Reading an antibody interface with a DUF3788 protein

The starting design is an antibody Fv bound, in the model, to a DUF3788 domain-containing protein from Enterococcus devriesei.

Target: MEWDQRFNEDQQPLDQEVSTFIANPLWEKLINSLQTTYQVEPKLAYSSCSMGNGYWKGWNLKFKKGGKSLCTVYPKAGYFTVLISLNSQELADAEVLLQFCDDYTKRLYQTVAASKLGKALSFEVTNEKILQDVLAFADLRAGMAKKKN

Starting design: VH: QVQLQQSGPGLVKPSQTLSLTCGISGDFIVGLDIFWNWLRQSPSRGLEWLGRTEVYDDVDNDYAVSMKSRITINPDTSRNQFSLQLNSVTPEDTAVYYCARRDGNGKDDDDDDKFVWGRGTLVTVSS VL: QSVLTQPPSASGTPGQRVTISCSGSSSIIDKDFLNWYQQVPGKPPKLLIYYADQRPSGVSDRFSGSKSGTSASLAISGLQSEDEADYYCEAEDDSLDTWVFGGGTKLTVL

The two are predicted to dock like this:
């Protein structure tokens, strides 16, 4: 059963129900890392978007720090994707970061065209290396939050 | 050079809906990390943030917890404006209402447009 | 009661240095987004300081900000009569998903 069919707009899932549906230990690692690093909890939002054959439709999980999006997670059956949007002022730092990233992440970045508004990266998180890249890009989004050092 | 033009009625009866509009000139409403806010100020409550909208790939709204049950903020990209609706008003909702633009990008953007407020609209809730 | 506490008033004479405090929990004060605003009567607030100590372009270097632990401060050096205004601190409170403003400080220039 697809995520948007299991939890319609009137049926906001509980935290445990999200974890059970995804059924993937990388999900718990993502959550724990974001909570530990930024002290943020996900906020659920519903999208009725029909683009990409409904790929974006359903409840998604938004992580924000200082009002800015760190990432948005889209649950799928047995896996999840993470959307990270970079504004145009972040692209130079992202390209420096990219040199330390997995080949999957380098190819993802290259295939997404930049616009005046920046880049939107949709990661399929299938292993630890991709998860670490997601966390690194989320850290870039946090920006001034890290500059206390 | 970003300017915000507020409009809407200055008098609203109790239990009705308060509606205000904020027009944007010198910028486009669509932008990552650009936040379009509504706030209010009264002698008894001081400054209060009510909520915001961010329009990029989708519309992303955040509302103050105290307001979530009564508030709606709607962007209108075709008119380059955003609106406030506050339902079921009482005299405690009497305030000067402000719209405001906050640029959440880094400090490399040092222009005047980083944080811009509208002039304010006094809204009185009275029978 | 505001989550951010400011003295209700402050005063100084022209040429003096005045500081205005903003107190809160360390979790709110140590957040990255502590701002200061000036409000002249009849006008909307104007941003003076962001990220605790950064000045936007166009703001006089007579204004400076700092923070430590449970407190933040706005300092105004070389006090001038046009500095007479209300001053507010602001931080984002993630637990309430809101901007949190201090109660404001009315500065009088004697």
């Amino acid at each position: 059963m697809e995520w948007d069919q299991r939890f319609n707009e009137d049926q906001q899932p509980l935290d445990q129900e999200v974890s059970t549906f995804i059924a993937n230990p990388l999900w718990e690692k993502l959550i724990n890392s974001l909570q530990t690093t930024y002290q943020v909890e996900p906020k659920l939002a519903y999208s009725s978007c029909s683009m990409g054959n409904g790929y974006w439709k359903g409840w998604n999980l938004k992580f924000k720090k200082g009002g800015k999006s760190l990432c948005t997670v889209y649950p799928k059956a047995g896996y999840f994707t993470v959307l990270i949007s970079l504004n145009s002022q972040e692209l130079a730092d992202a390209e420096v970061l990219l040199q330390f990233c997995d080949d999957y992440t380098k190819r993802l970045y290259q295939t997404v065209a930049a616009s005046k508004l920046g880049k939107a990266l949709s990661f399929e998180v299938t292993n630890e290396k991709i998860l670490q890249d997601v966390l690194a890009f989320a850290d870039l989004r946090a920006g001034m939050a890290k500059k206390k050092n | 050079q970003v300017q915000l033009q507020q409009s809407g009625p200055g008098l609203v009866k109790p239990s009705q809906t308060l509606s205000l509009t904020c027009g944007i000139s010198g910028d486009f409403i669509v932008g990552l990390d650009i936040f379009w806010n509504w706030l209010r100020q009264s002698p008894s409550r001081g400054l209060e943030w009510l909520g915001r909208t961010e329009v990029y790939d989708d519309v992303d709204n955040d509302y103050a917890v105290s307001m979530k049950s009564r508030i709606t903020i709607n962007p209108d990209t075709s008119r380059n404006q955003f609106s406030l609706q506050l339902n079921s008003v009482t005299p405690e909702d009497t305030a000067v209402y402000y719209c405001a633009r906050r640029d959440g990008n880094g400090k490399d953007d040092d222009d005047d447009d980083k944080f811009v407020w509208g002039r304010g609209t006094l809204v009185t809730v009275s029978s | 009661q505001s989550v951010l506490t400011q003295p209700p008033s402050a005063s100084g004479t022209p040429g003096q240095r005045v500081t205005i405090s903003c107190s809160g929990s360390s979790s709110i004060i140590d957040k990255d987004f502590l701002n200061w605003y000036q409000q002249v009567p009849g006008k909307p607030p104007k941003l003076l300081i962001y990220y605790a100590d950064q000045r936007p372009s166009g703001v006089s270097d007579r204004f400076s900000g700092s923070k430590s632990g449970t407190s933040a401060s706005l300092a105004i050096s070389g006090l001038q009569s046009e500095d007479e205004a209300d001053y507010y601190c602001e931080a984002e409170d993630d637990s309430l998903d809101t901007w949190v403003f201090g109660g404001g400080t009315k500065l009088t220039v004697l």

Heavy and light chain residues carry the prefixes H: and L:, and target residues have none. Numbering runs sequentially along each chain rather than following an antibody scheme. All structures and binding changes here are computed predictions, not measurements.

In CDR-H1, H:L32 lies against the strand residues S85, L86 and N87, while H:D33 hydrogen bonds to N87 and forms a salt bridge with R141. H:F35 covers G67 and K68, and H:Y56 touches S85 and L117. Acidic side chains meet target lysines: H:D60 and H:D62 pair with K64, L:D94 with K65, and L:D97 with K43. Each trial is compared with the reference, the best design so far, which is initially this one.

Trial 1. What do H:G31L and H:D33S, both in CDR-H1, do together?

Result: Predicted affinity decreases sharply, and the model finds no reliable pose. In the reference, H:G31 only grazes L117, but H:D33 rests on K68 and engages N87 and R141. Serine lacks the charge for that salt bridge, and leucine may restrict a loop that had a flexible glycine. Either could be responsible, and neither is kept.

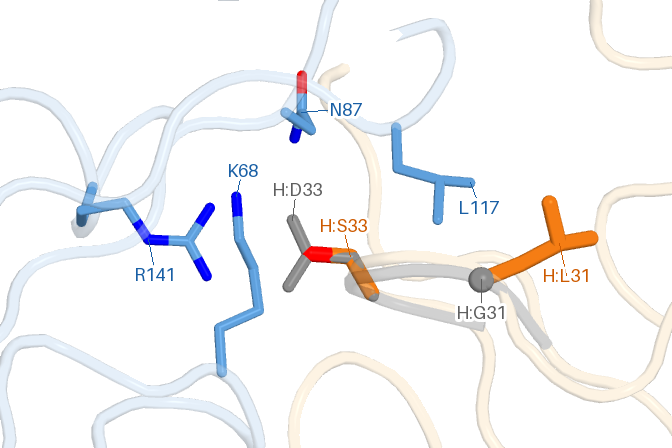
H:G31L and H:D33S laid onto the reference pose near K68, N87, L117 and R141, with old side chains gray, new ones orange and target residues blue. Each close-up shows one of several predicted models, with close polar atoms joined by dashes; the discussion ignores those that don't recur across predictions.

Trial 2. How does H:F35Q, in CDR-H1, fare?

Result: The predicted effect is neutral, so the reference stays. Glutamine gives up the ring's packing on K68, but still touches G67 and hydrogen bonds to its backbone. The pose shifts, bringing L:F33 against K65. The new contacts may roughly repay the lost one.

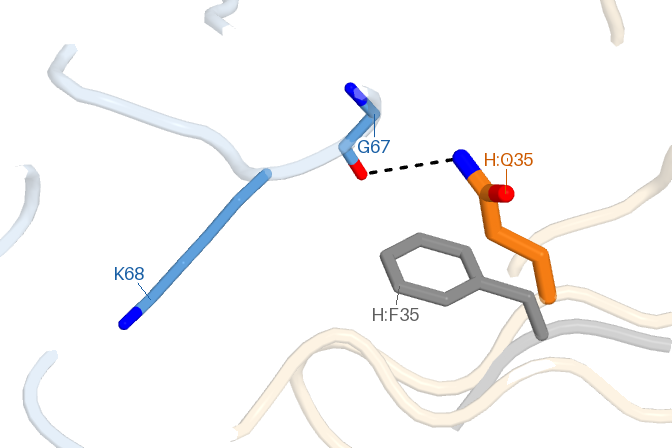
H:F35Q beside G67 and K68.

Trial 3. What follows from H:D60Y in CDR-H2 with H:N105D in CDR-H3?

Result: The pair is strongly disfavored by the calculation and is dropped. Tyrosine packs on A45 and K62 but cannot keep the salt bridge from H:D60 to K64. H:D105 gains a salt bridge to R141, and its hydrogen bond with N87 now involves backbone. In the shifted pose, H:L32 leaves L86 and N87, and H:D33 loses its bond to N87. The new contacts, including some from CDR-H2 to M51, N53 and Y55, apparently do not make up for these losses.

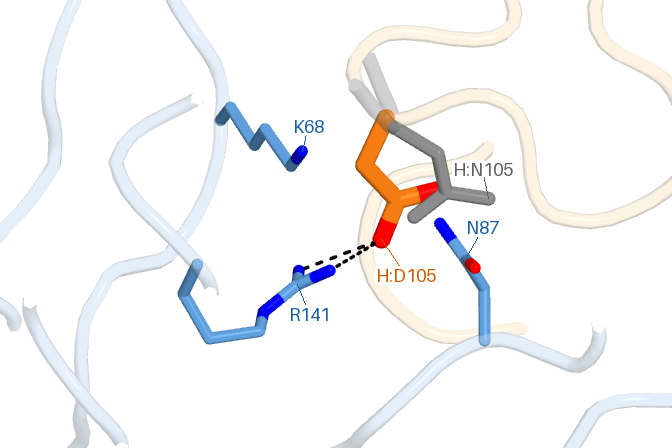
H:N105D near K68, N87 and R141, with the old binder laid onto the new pose.

Trial 4. What happens with H:V30F in CDR-H1 and H:D60V in CDR-H2?

Result: The predicted effect is strongly negative, with no dependable pose, and both are discarded. H:V30 only brushes L117, and a phenyl ring might not fit there. Valine at H:60 removes the charge that pairs with K64. That position is common to this trial and the previous one, though neither isolates it.

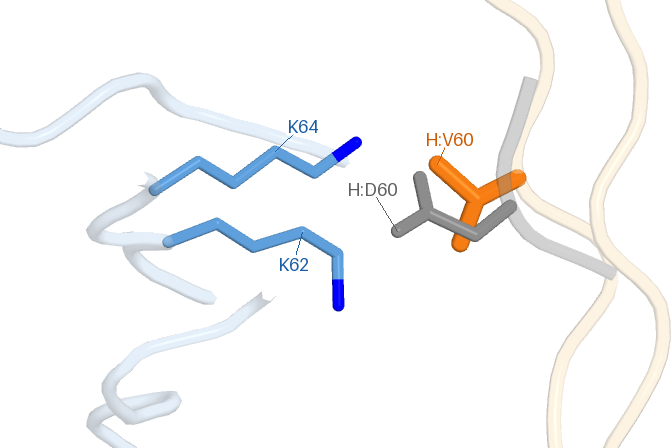
H:D60V with K62 and K64.

Trial 5. How does the design respond to H:R52G in CDR-H2 and H:G104Y in CDR-H3?

Result: The combination is computed to be unfavorable and is not kept. H:R52 has only a marginal contact with G67, which glycine loses. Tyrosine turns a faint contact with K68 into packing on G67 and K68, but the pose moves and H:Y56 leaves S85. Removing a large side chain and adding another may reshape the binding loops, although the contacts do not show which matters.

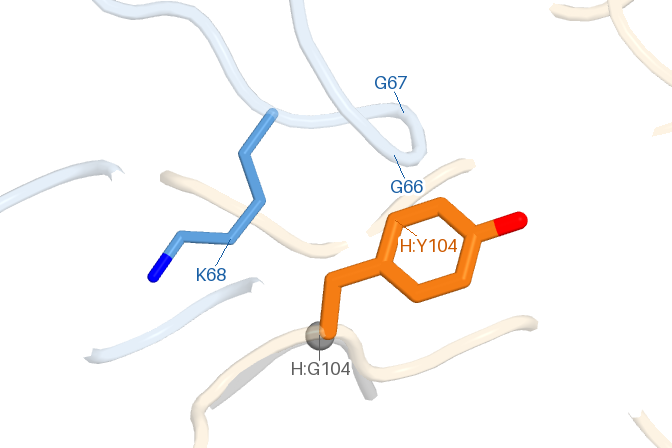
H:G104Y near G66, G67 and K68.

Trial 6. What is the effect of H:D33E alone?

Result: This mutation is predicted to diminish binding greatly, and no trustworthy pose emerges. The reference stands. Glutamate keeps the charge but is one methylene longer, which may prevent it from meeting both N87 and R141 or bring it too near the acidic E90. Taken with the serine variant, this suggests that the site needs aspartate's length as well as its charge.

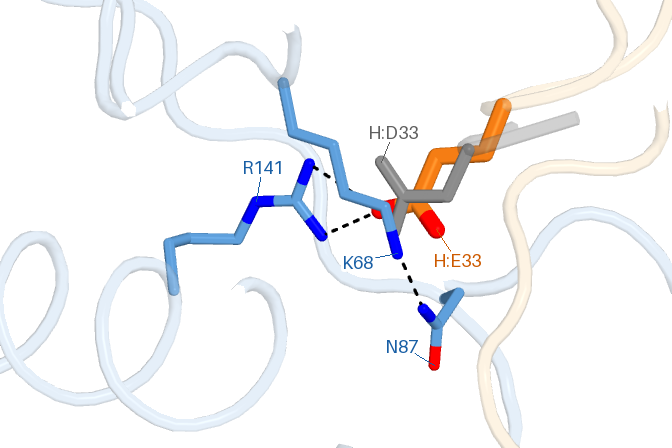
H:D33E with K68, N87 and R141.

Trial 7. What comes of H:L32W in CDR-H1 with H:D109Y in CDR-H3?

Result: Predicted affinity falls steeply, the model cannot settle on a pose, and the pair is dropped. Tryptophan may be too bulky for the place leucine occupies on S85, L86 and N87. H:D109 has no consistent target contact, but replacing it could alter its loop, so the cause remains open.

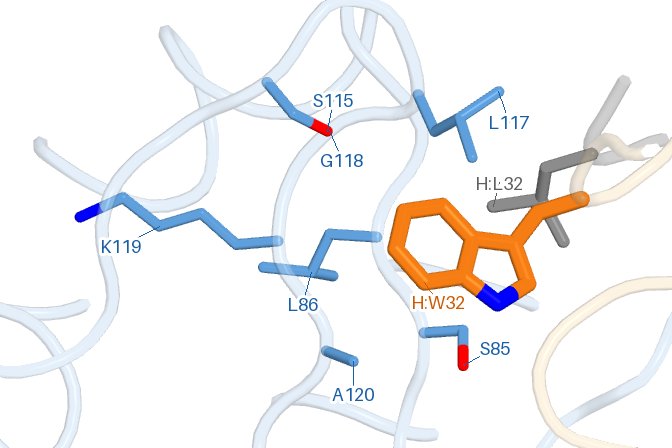
H:L32W near S85, L86, L117, G118 and K119.

Trial 8. What does H:D60S do on its own?

Result: The calculation strongly disfavors it, leaving the reference in place. Serine loses the packing on K62 and the salt bridge to K64, which it now hardly reaches. Farther away, L:Y51 comes off M144. Tyrosine, valine and serine differ widely in size, yet all appear in designs with large predicted losses, so the missing negative charge is the likeliest shared cause.

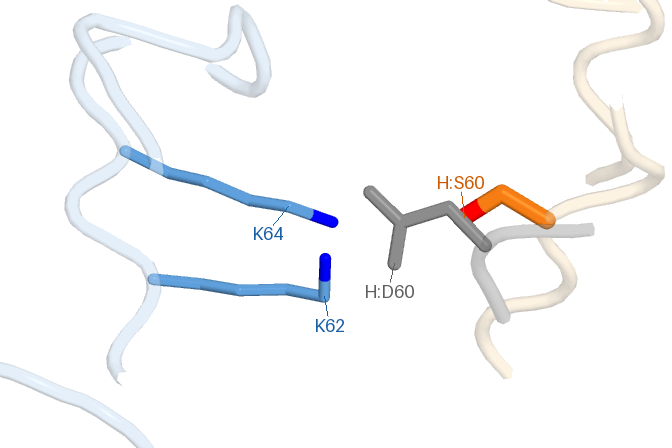
H:D60S beside K62 and K64.

Trial 9. How do H:L32F in CDR-H1 and L:D94E in CDR-L3 fare together?

Result: The predicted effect is negative, and neither is carried forward. Phenylalanine keeps leucine's contacts and extends to L117, G118 and K119, while glutamate preserves the salt bridge to K65. However, the pose shifts, separating H:D33 from K68 and H:Y56 from S85. A large ring at H:32 may displace its neighbors, which would also fit the tryptophan variant, but both were tested alongside another mutation.

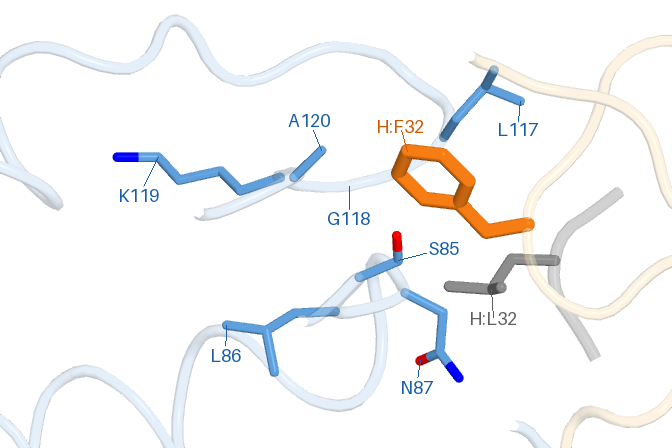
H:L32F near S85, L86, N87, L117, G118 and K119.

Trial 10. What happens with H:D58E in CDR-H2 and H:G106D in CDR-H3?

Result: Predicted affinity increases, and this design becomes the reference. H:D58 only skims S47, whereas the longer glutamate forms a salt bridge with K62. H:G106 scarcely meets Q89, whereas aspartate packs on the helix residue M144 and hydrogen bonds to its backbone. H:K107 also settles against Q89, and L:K31 and L:K67 no longer sit close to target lysines. Both mutations turn marginal contacts into specific ones, so the credit cannot be divided.

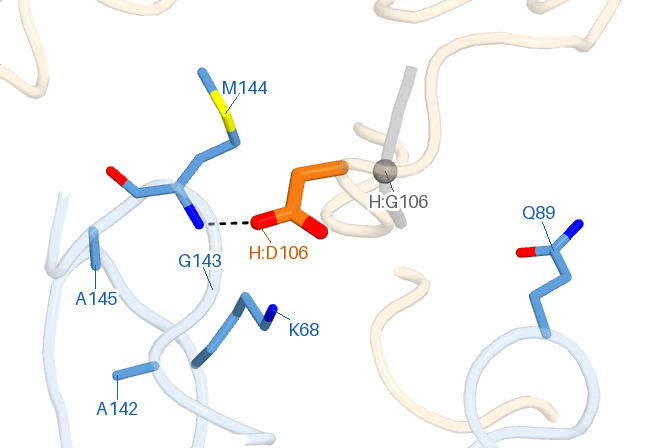
H:G106D near K68, Q89, M144 and A145.

Trial 11. What is the effect of L:E92Y in CDR-L3?

Result: It is predicted to boost binding, and it joins H:D58E and H:G106D in the reference. In the preceding design, glutamate hydrogen bonds to the backbone of G66. Tyrosine packs on both G66 and G67 and bonds to the backbone of G67. Glycines leave the main chain exposed, which probably suits a flat ring with a polar tip. L:D94 also gains a backbone hydrogen bond with K43, although L:K31 returns to the vicinity of the like-charged K65.

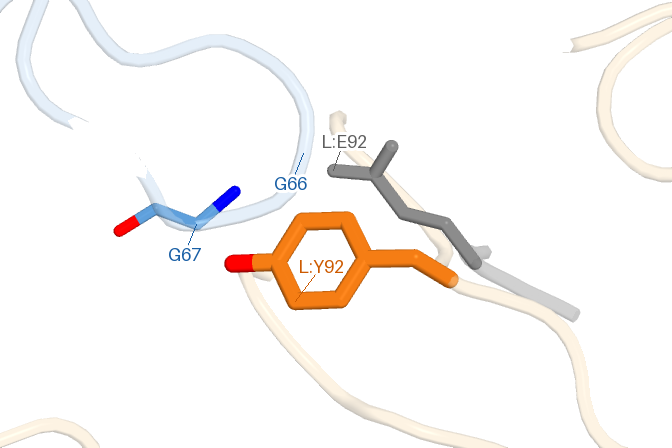
L:E92Y beside G66 and G67.

Trial 12. How does H:N105Y, in CDR-H3, fare?

Result: It is computed to be highly unfavorable and is set aside. Asparagine packs on Q89 in the current reference, while tyrosine makes no lasting target contact. H:D106 loses its packing on M144, H:K107 leaves Q89, and L:Y92 loses its bond to G67. Asparagine may help position this stretch of the loop, an idea also compatible with the earlier aspartate variant.

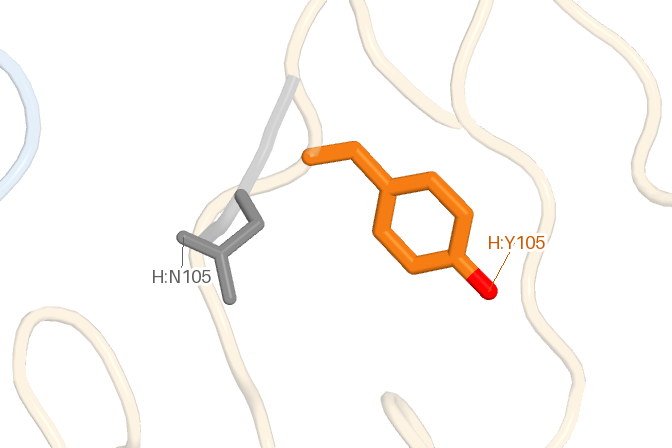
H:N105Y with the old binder laid onto the new pose and no target residue near enough to draw.

Trial 13. What follows from H:K107R and H:D108A, both in CDR-H3?

Result: Predicted affinity is essentially unchanged, and the reference is retained. Arginine keeps lysine's packing on Q89 and salt bridge to D93, and adds a salt bridge to E90, but gives up M144. H:D108 has no regular target contact, and alanine only grazes Q89. The gain and loss may cancel, with either basic residue suiting this acidic helix.

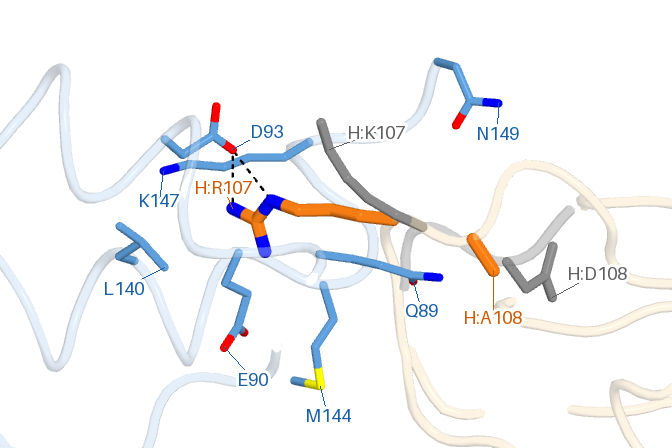
H:K107R and H:D108A near Q89, E90, D93 and M144.

Trial 14. What does H:V30I, in CDR-H1, do?

Result: The calculation shows no clear preference, so valine stays. The extra carbon of isoleucine turns a glancing contact with L117 into packing, but this small hydrophobic addition seems to count for little.

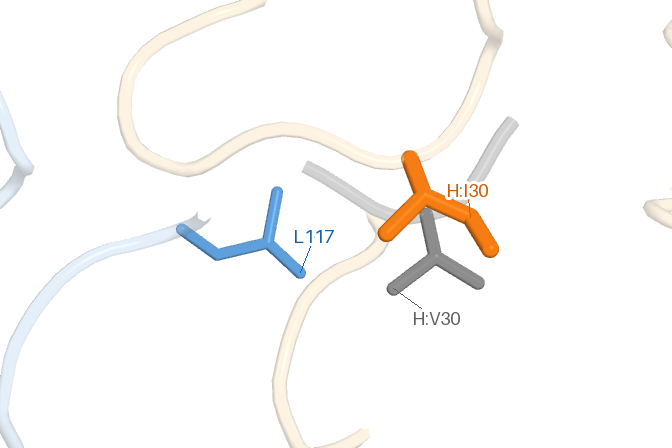
H:V30I beside L117.

The best design overall is the one from trial 11, carrying H:D58E, H:G106D and L:E92Y. Its predicted binding is far better than that of the starting design, and the model places its interface with confidence.

Final design: VH: QVQLQQSGPGLVKPSQTLSLTCGISGDFIVGLDIFWNWLRQSPSRGLEWLGRTEVYDEVDNDYAVSMKSRITINPDTSRNQFSLQLNSVTPEDTAVYYCARRDGNDKDDDDDDKFVWGRGTLVTVSS VL: QSVLTQPPSASGTPGQRVTISCSGSSSIIDKDFLNWYQQVPGKPPKLLIYYADQRPSGVSDRFSGSKSGTSASLAISGLQSEDEADYYCEAYDDSLDTWVFGGGTKLTVL

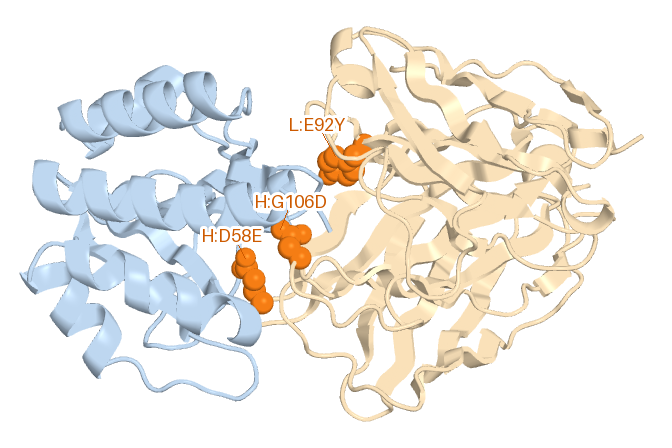
The final complex, with the target pale blue, the binder pale orange and side chains that differ from the start shown as orange spheres.

Against this target, the predictions favor acidic side chains facing the lysine-rich strands. Aspartate at H:60, paired with K64, has the clearest support. Around it, H:D62 also meets K64, H:E58 meets K62, L:D94 meets K65 and L:D97 meets K43. H:33 calls for aspartate specifically, at N87 and R141, with the moderately sized H:L32 beside it on S85 to N87.

On the G66 and G67 loop, the favored residue is tyrosine at L:92, which offers both packing and a hydrogen bond, while H:35 accepts phenylalanine or glutamine. In CDR-H3, the preferred arrangement has asparagine at H:105 against Q89, a basic residue at H:107 facing D93, and aspartate at H:106, which in the final model pairs with K68, packs on M144 and bonds to the backbone of A145.

The calculations argue against removing the charge at H:60, lengthening H:33 or placing tyrosine at H:105. Less certainly, they discourage large rings at H:32. Added contacts bring no predicted gain in the variants where the pose shifts and established contacts come apart.